Side-chain swaps in a nanobody against the UPF0201 protein HXX80_00190

Target, HXX80_00190 from a Nitrososphaerales archaeon (possibly one domain of the protein): MKVKPLNLPLTILIEAVVNPSEDSDKVKIAIQNLVEPVKPDFSQEDRMLKASTKEEKSLYHIYEQLRAKQTLAVARRILLEHTTGDGTWLIFNKQAAFVGVVNICEDERESPLGPIMLTIKSPYIGKFIDWLAPS

Starting binder, a 119-residue nanobody (VHH): EVQLLESGGGLVQPGGSLRLSCAASGRLFDMNIVAWFRQAPGKERELVSEIFGIDDITYADSVKGRFTISRDNSKNTLYLQMNSLKPEDTAVYYCNAVRYGSSGALNYWGQGTLVTVSS

The site lies mostly on the target's strands. It mixes hydrophobic side chains (Leu13, Met48, Trp89, Met117) with small polar ones (Thr11, Ser43, Thr119) and charged ones (Glu15, Glu45, Lys50, Lys121). Loops contribute Asp46, Lys54 and Asp107, and a helix contributes Glu108. The binder meets this surface with its three binding loops, CDR1, CDR2 and CDR3. Residues are numbered sequentially along each chain, without an antibody numbering scheme.

All structures and binding outcomes here are computed, and none is measured. Each candidate carries one swap in the binder and is compared with the baseline, the best design so far.

Candidate 1. In this model, Phe29Leu appears to leave the binder far worse at binding the target. In the baseline, this CDR1 phenylalanine rests against target Ser43, Gln44, Glu45, Met48 and Lys50, and its backbone hydrogen-bonds to Lys50. With leucine, the model cannot place the binder reliably. Leucine is hydrophobic too, but it is smaller and lacks a flat face, so the patch probably needs the breadth of a ring. The starting design remains the baseline.

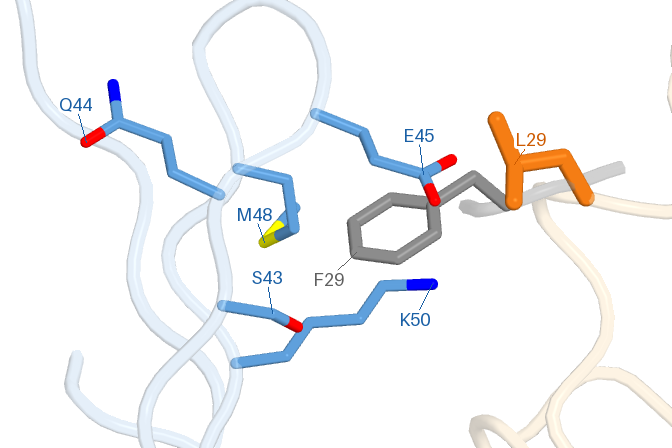
Phe29Leu beside target Ser43, Gln44, Glu45, Met48 and Lys50, with the old side chain in gray, the new one in orange and the target's residues in blue. Throughout, dashed lines are the polar contacts of just the one model drawn; the discussion ignores those that don't recur across predictions.

Candidate 2. Gly53Phe, in CDR2, is expected to lower affinity for the target sharply. The glycine only grazes target Leu13 and Lys50, and the variant has no trustworthy bound structure. Its binder neighbors Phe52 and Ile54 both lie against the target, so there may be no room for a ring between them. The loop may also need a backbone shape that glycine adopts most easily. Gly53 stays.

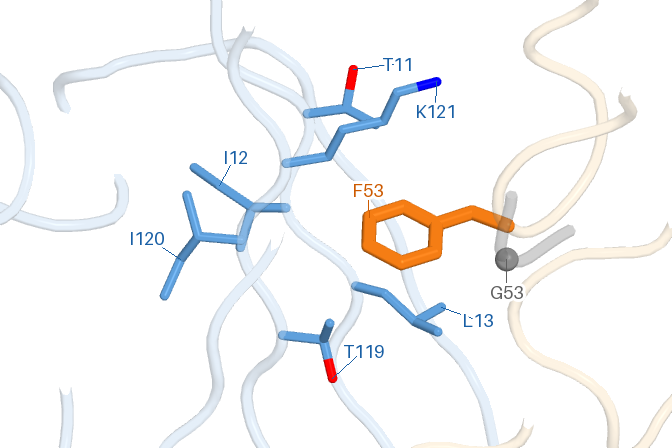
Gly53Phe with target Thr11, Leu13, Thr119 and Lys121 among the residues nearby.

Candidate 3. With Arg99Pro in place, the binder is predicted to underperform the baseline by a wide margin. Arg99, in CDR3, forms a salt bridge with target Glu15, and without it no reliable complex emerges. Proline removes the positive charge, but it also restricts the backbone and lacks an amide hydrogen. Either the lost charge pair or a distorted loop could be responsible. The swap is dropped.

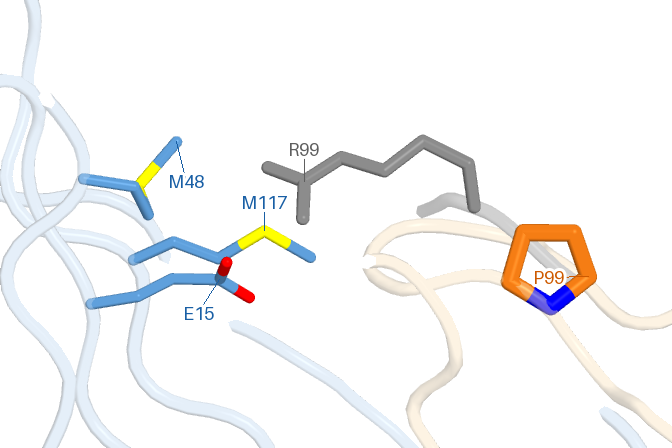
Arg99Pro near target Glu15, Met48 and Met117.

Candidate 4. Asp56Phe appears, in the model, to make the binder much worse at binding the target. This CDR2 aspartate sits against target Thr11, hydrogen-bonds to it and forms a salt bridge with target Lys54. The phenylalanine variant settles into no dependable position. A bulky, uncharged ring can make neither polar interaction, which likely accounts for the loss. Asp56 is retained.

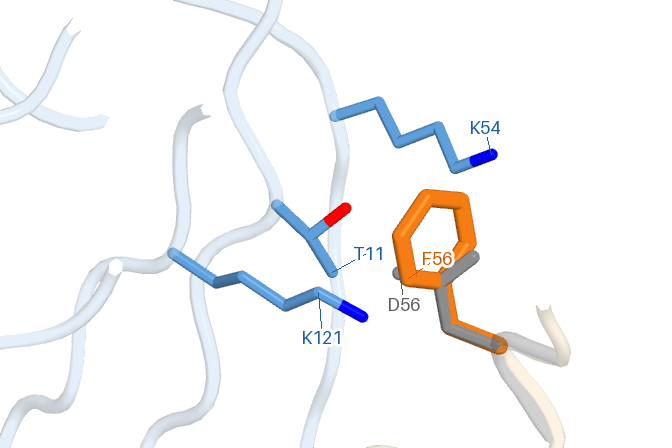
Asp56Phe, with the variant laid onto the earlier design's pose, near target Thr11, Lys54 and Lys121.

Candidate 5. Gly104Ala is expected to leave affinity for the target about where it is. This CDR3 position just brushes target Trp89, both before and after the swap. The added methyl group seems to fit without finding anything useful to touch. With no gain, the baseline keeps its glycine.

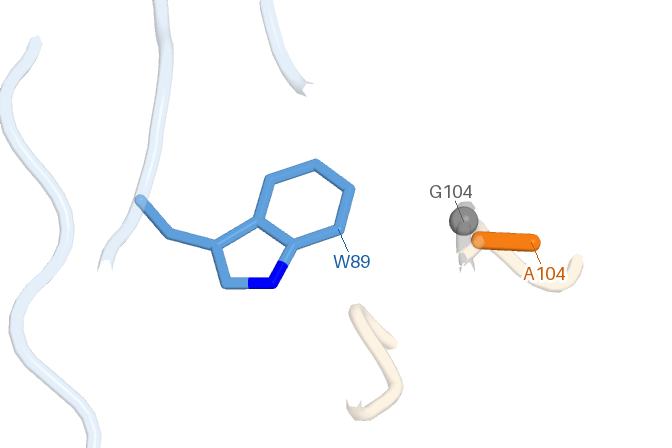
Gly104Ala next to target Trp89.

Candidate 6. With Gly101Lys in place, the binder outperforms the baseline in the prediction. This CDR3 residue hydrogen-bonds to target Trp89 through its backbone as either glycine or lysine, so the direct contacts do not explain the gain. A positive charge may suit the neighborhood of target Glu108, although no salt bridge appears. Replacing glycine could also steady the loop. Lys101 enters the baseline.

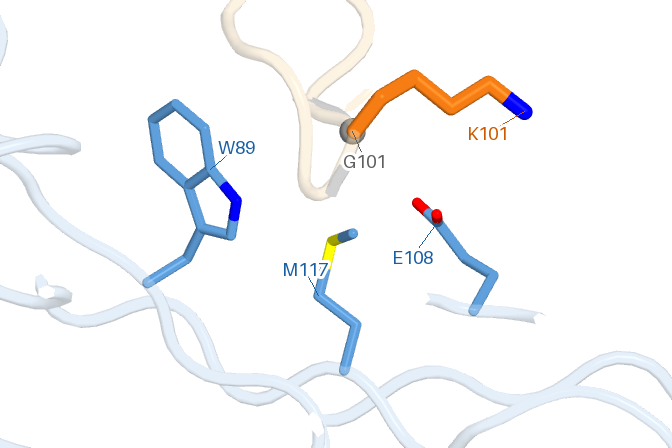
Gly101Lys near target Trp89, Glu108 and Met117.

Candidate 7. In this model, Ser102Gly appears to weaken binding to the target. The CDR3 serine hydrogen-bonds to target His82 and Glu108 through its backbone, and to Glu108 through its side chain as well. Glycine keeps the backbone bonds but has no hydroxyl to offer. Elsewhere, binder Phe29 loses touch with target Gln44, while binder framework residue Asn73 gains a hydrogen bond to target Glu45. The missing hydroxyl is the simplest explanation, perhaps together with a looser loop. Ser102 stays.

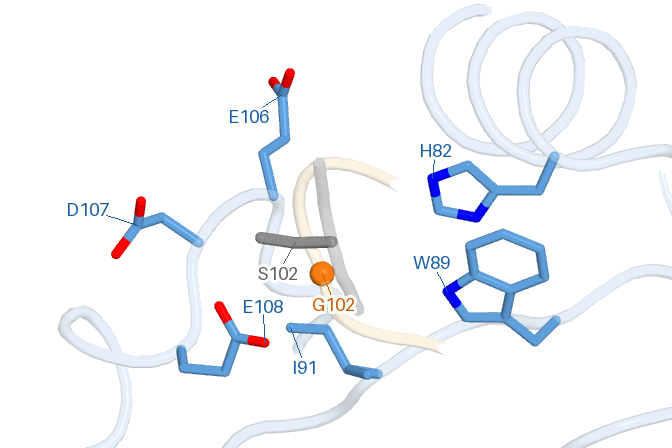
Ser102Gly among target His82, Trp89, Asp107 and Glu108.

Candidate 8. Phe29Ser is expected to cause a large drop in affinity for the target. The CDR1 ring that spans target Ser43, Gln44, Glu45, Met48 and Lys50 gives way to a short polar side chain, and the model finds no convincing way to dock the binder. Serine could in principle keep the backbone hydrogen bond to Lys50. As with leucine, the result suggests that the ring's broad contact is what matters. The baseline is unchanged.

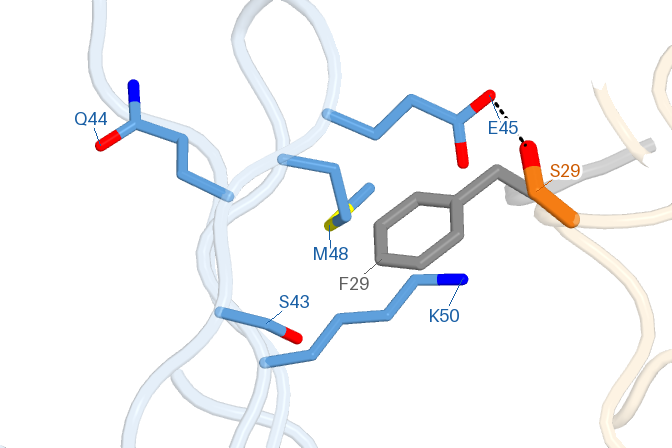
Phe29Ser beside target Ser43, Gln44, Glu45, Met48 and Lys50.

Candidate 9. With Arg27Lys in place, the binder is predicted to do better than the baseline. In the starting design this CDR1 arginine lies against target Glu45 and hydrogen-bonds to its backbone, but in the current baseline it makes only glancing contact with target Asp46. Lysine settles against Asp46 and forms a salt bridge with it. Both residues are positive, so the gain probably comes from geometry, with the shorter side chain placing its charge better. Lys27 is carried forward alongside Lys101.

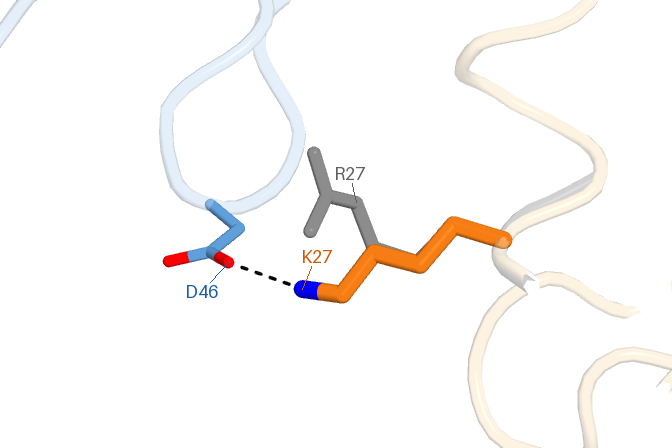
Arg27Lys next to target Asp46.

Candidate 10. Thr58Asn appears to leave the modelled binder worse at binding the target. The CDR2 threonine hydrogen-bonds to target Lys121, whereas asparagine hardly reaches that residue. Both side chains can accept a hydrogen bond, but threonine's short, branched shape apparently holds its oxygen in a better spot. Thr58 is retained.

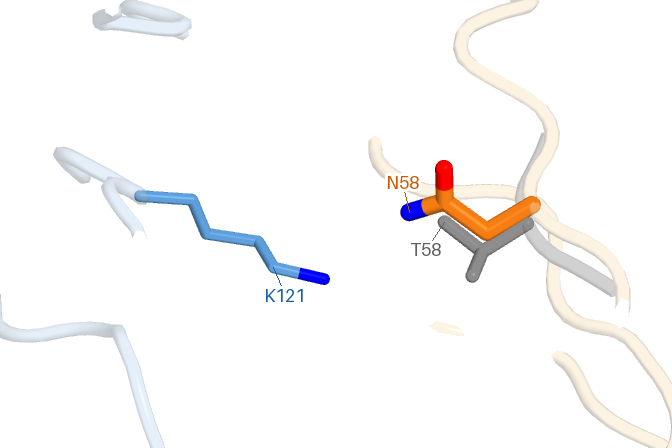
Thr58Asn next to target Lys121.

Candidate 11. Tyr100Asn, in CDR3, is expected to raise affinity for the target. Tyrosine lies across target Thr84, Trp89, Met117 and Thr119, and of these asparagine keeps only Trp89. Binder Arg99 now leans on Met117, while the backbone hydrogen bonds from binder Lys101 to Trp89 and from binder Ser102 to target His82 disappear. Contact is lost on balance, so it does not readily explain the improvement. Possibly the smaller residue lets the loop relax and gives Arg99 room. Asn100 joins Lys27 and Lys101 in the baseline.

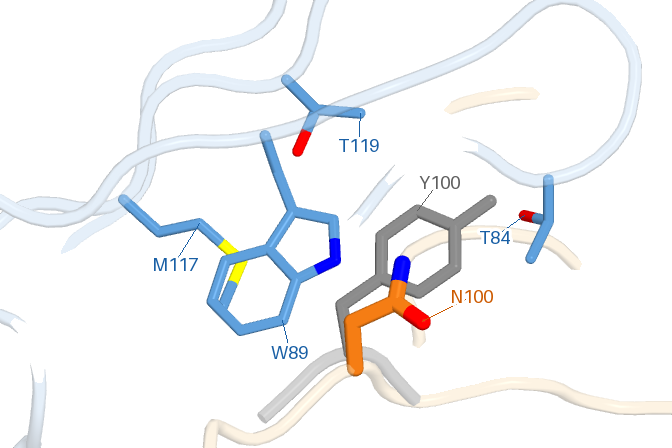
Tyr100Asn near target Thr84, Trp89, Met117 and Thr119.

Candidate 12. With Lys101Glu in place, the binder's predicted binding falls far short of the baseline's. The CDR3 lysine now only skims target Trp89 and Glu108. Glutamate restores the backbone hydrogen bond to Trp89, but it puts a negative charge close to Glu108. Binder Ser102 also regains its bond to target His82, and binder Asn100 replaces Arg99 against target Met117. Charge repulsion likely outweighs the recovered bonds. That reading fits the order seen at this position, with lysine ahead of glycine and glutamate well behind lysine. Lys101 stays.

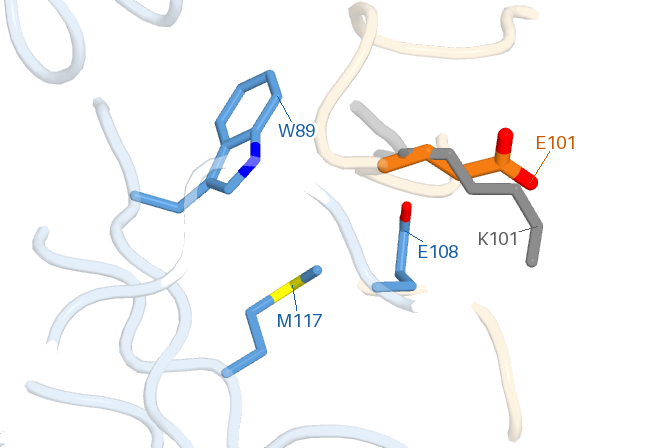
Lys101Glu near target Trp89, Glu108 and Met117.

Candidate 13. In this model, Phe29Leu, now made in the updated baseline, again appears to leave the binder far worse at binding the target. Phenylalanine still covers target Ser43, Gln44, Glu45, Met48 and Lys50, and the leucine variant again cannot be placed with confidence. The swaps kept at positions 27, 100 and 101 do not seem to make up for losing the ring. Phe29 is retained.

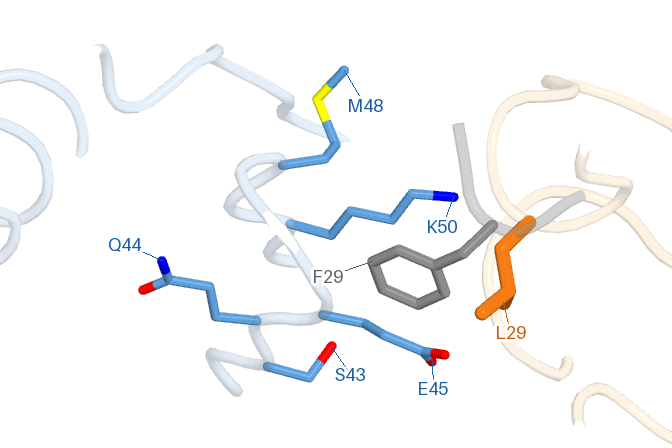
Phe29Leu in the updated baseline, beside target Ser43, Gln44, Glu45, Met48 and Lys50.

Candidate 14. Asp30His is expected to lower affinity for the target. Both residues at this CDR1 position rest on target Met48, and histidine adds a hydrogen bond to the backbone of target Asp46. However, binder Lys27 loses its salt bridge with that same aspartate. The new bond appears to be a poor trade for the charge pair, which agrees with the predicted gain when that pair first forms. Asp30 stays.

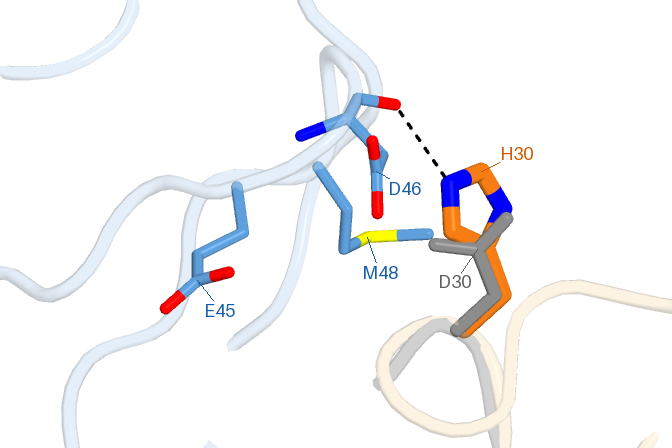
Asp30His near target Glu45, Asp46 and Met48.

Candidate 15. With Asn32Phe in place, the binder is computed to underperform the baseline heavily. The CDR1 asparagine hydrogen-bonds to target Glu15, while phenylalanine gives up that bond and lies against target Thr119. Close contact is also lost between binder Lys27 and target Asp46, binder Asp30 and target Met48, and binder Ile54 and target Ala51. Losses spread over CDR1 and CDR2 suggest that the ring nudges the binder out of position, besides depriving Glu15 of a partner. The swap is dropped.

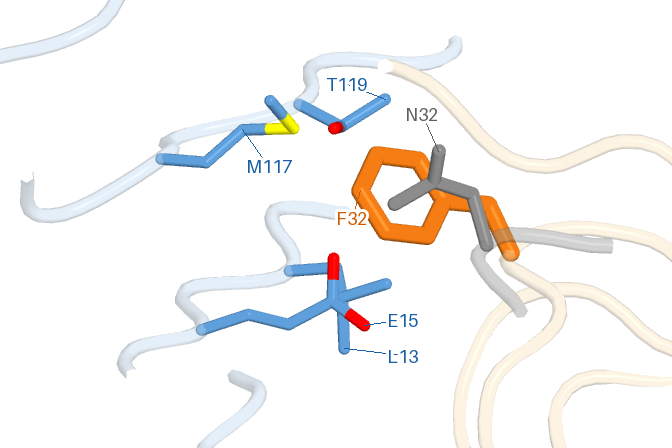
Asn32Phe near target Leu13, Glu15, Met117 and Thr119.

The best design overall is candidate 11, which carries Arg27Lys, Tyr100Asn and Gly101Lys. It is predicted to bind far better than the starting design, and its interface is modelled with confidence.

Final binder: EVQLLESGGGLVQPGGSLRLSCAASGKLFDMNIVAWFRQAPGKERELVSEIFGIDDITYADSVKGRFTISRDNSKNTLYLQMNSLKPEDTAVYYCNAVRNKSSGALNYWGQGTLVTVSS

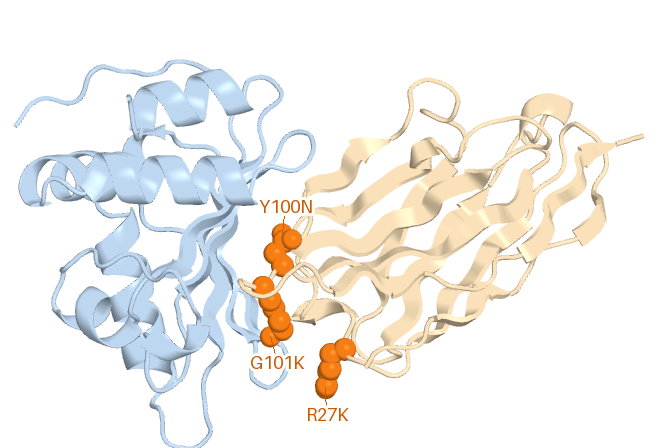
The whole final complex, with the target in pale blue, the binder in pale orange and the side chains that differ from the start as orange spheres.

Against this target, the predictions favor a broad aromatic side chain at binder position 29, where phenylalanine covers the patch around target Met48 and Lys50. They also favor charged and polar partners in precise places. In CDR1, binder Lys27 pairs with target Asp46 and binder Asn32 with target Glu15. In CDR2, binder Asp56 meets target Thr11 and Lys54, and binder Thr58 meets target Lys121. In CDR3, binder Arg99 pairs with target Glu15, and binder Ser102 hydrogen-bonds to target Asp107 and Glu108. Asparagine is preferred to tyrosine at binder position 100 and lysine does best at 101, though the reasons are less certain. Position 104 accepts glycine or alanine.

Other binder residues support the final interface but go untested. Phe52 lies over target Thr11, Leu13, Thr119 and Lys121, and Ile54 over target Ser43, Lys50 and Ala51. Glu50 forms a salt bridge with target Lys121, the Met31 backbone bonds to target Lys50, and framework Asn73 bonds to target Glu45.

The predictions argue against shrinking binder Phe29, putting a bulky ring at 32, 53 or 56, introducing proline at 99, removing the hydroxyl at 58 or 102, and placing a negative charge at 101 beside target Glu108. They also disfavor adding a contact at the expense of an existing salt bridge, as histidine does at binder position 30.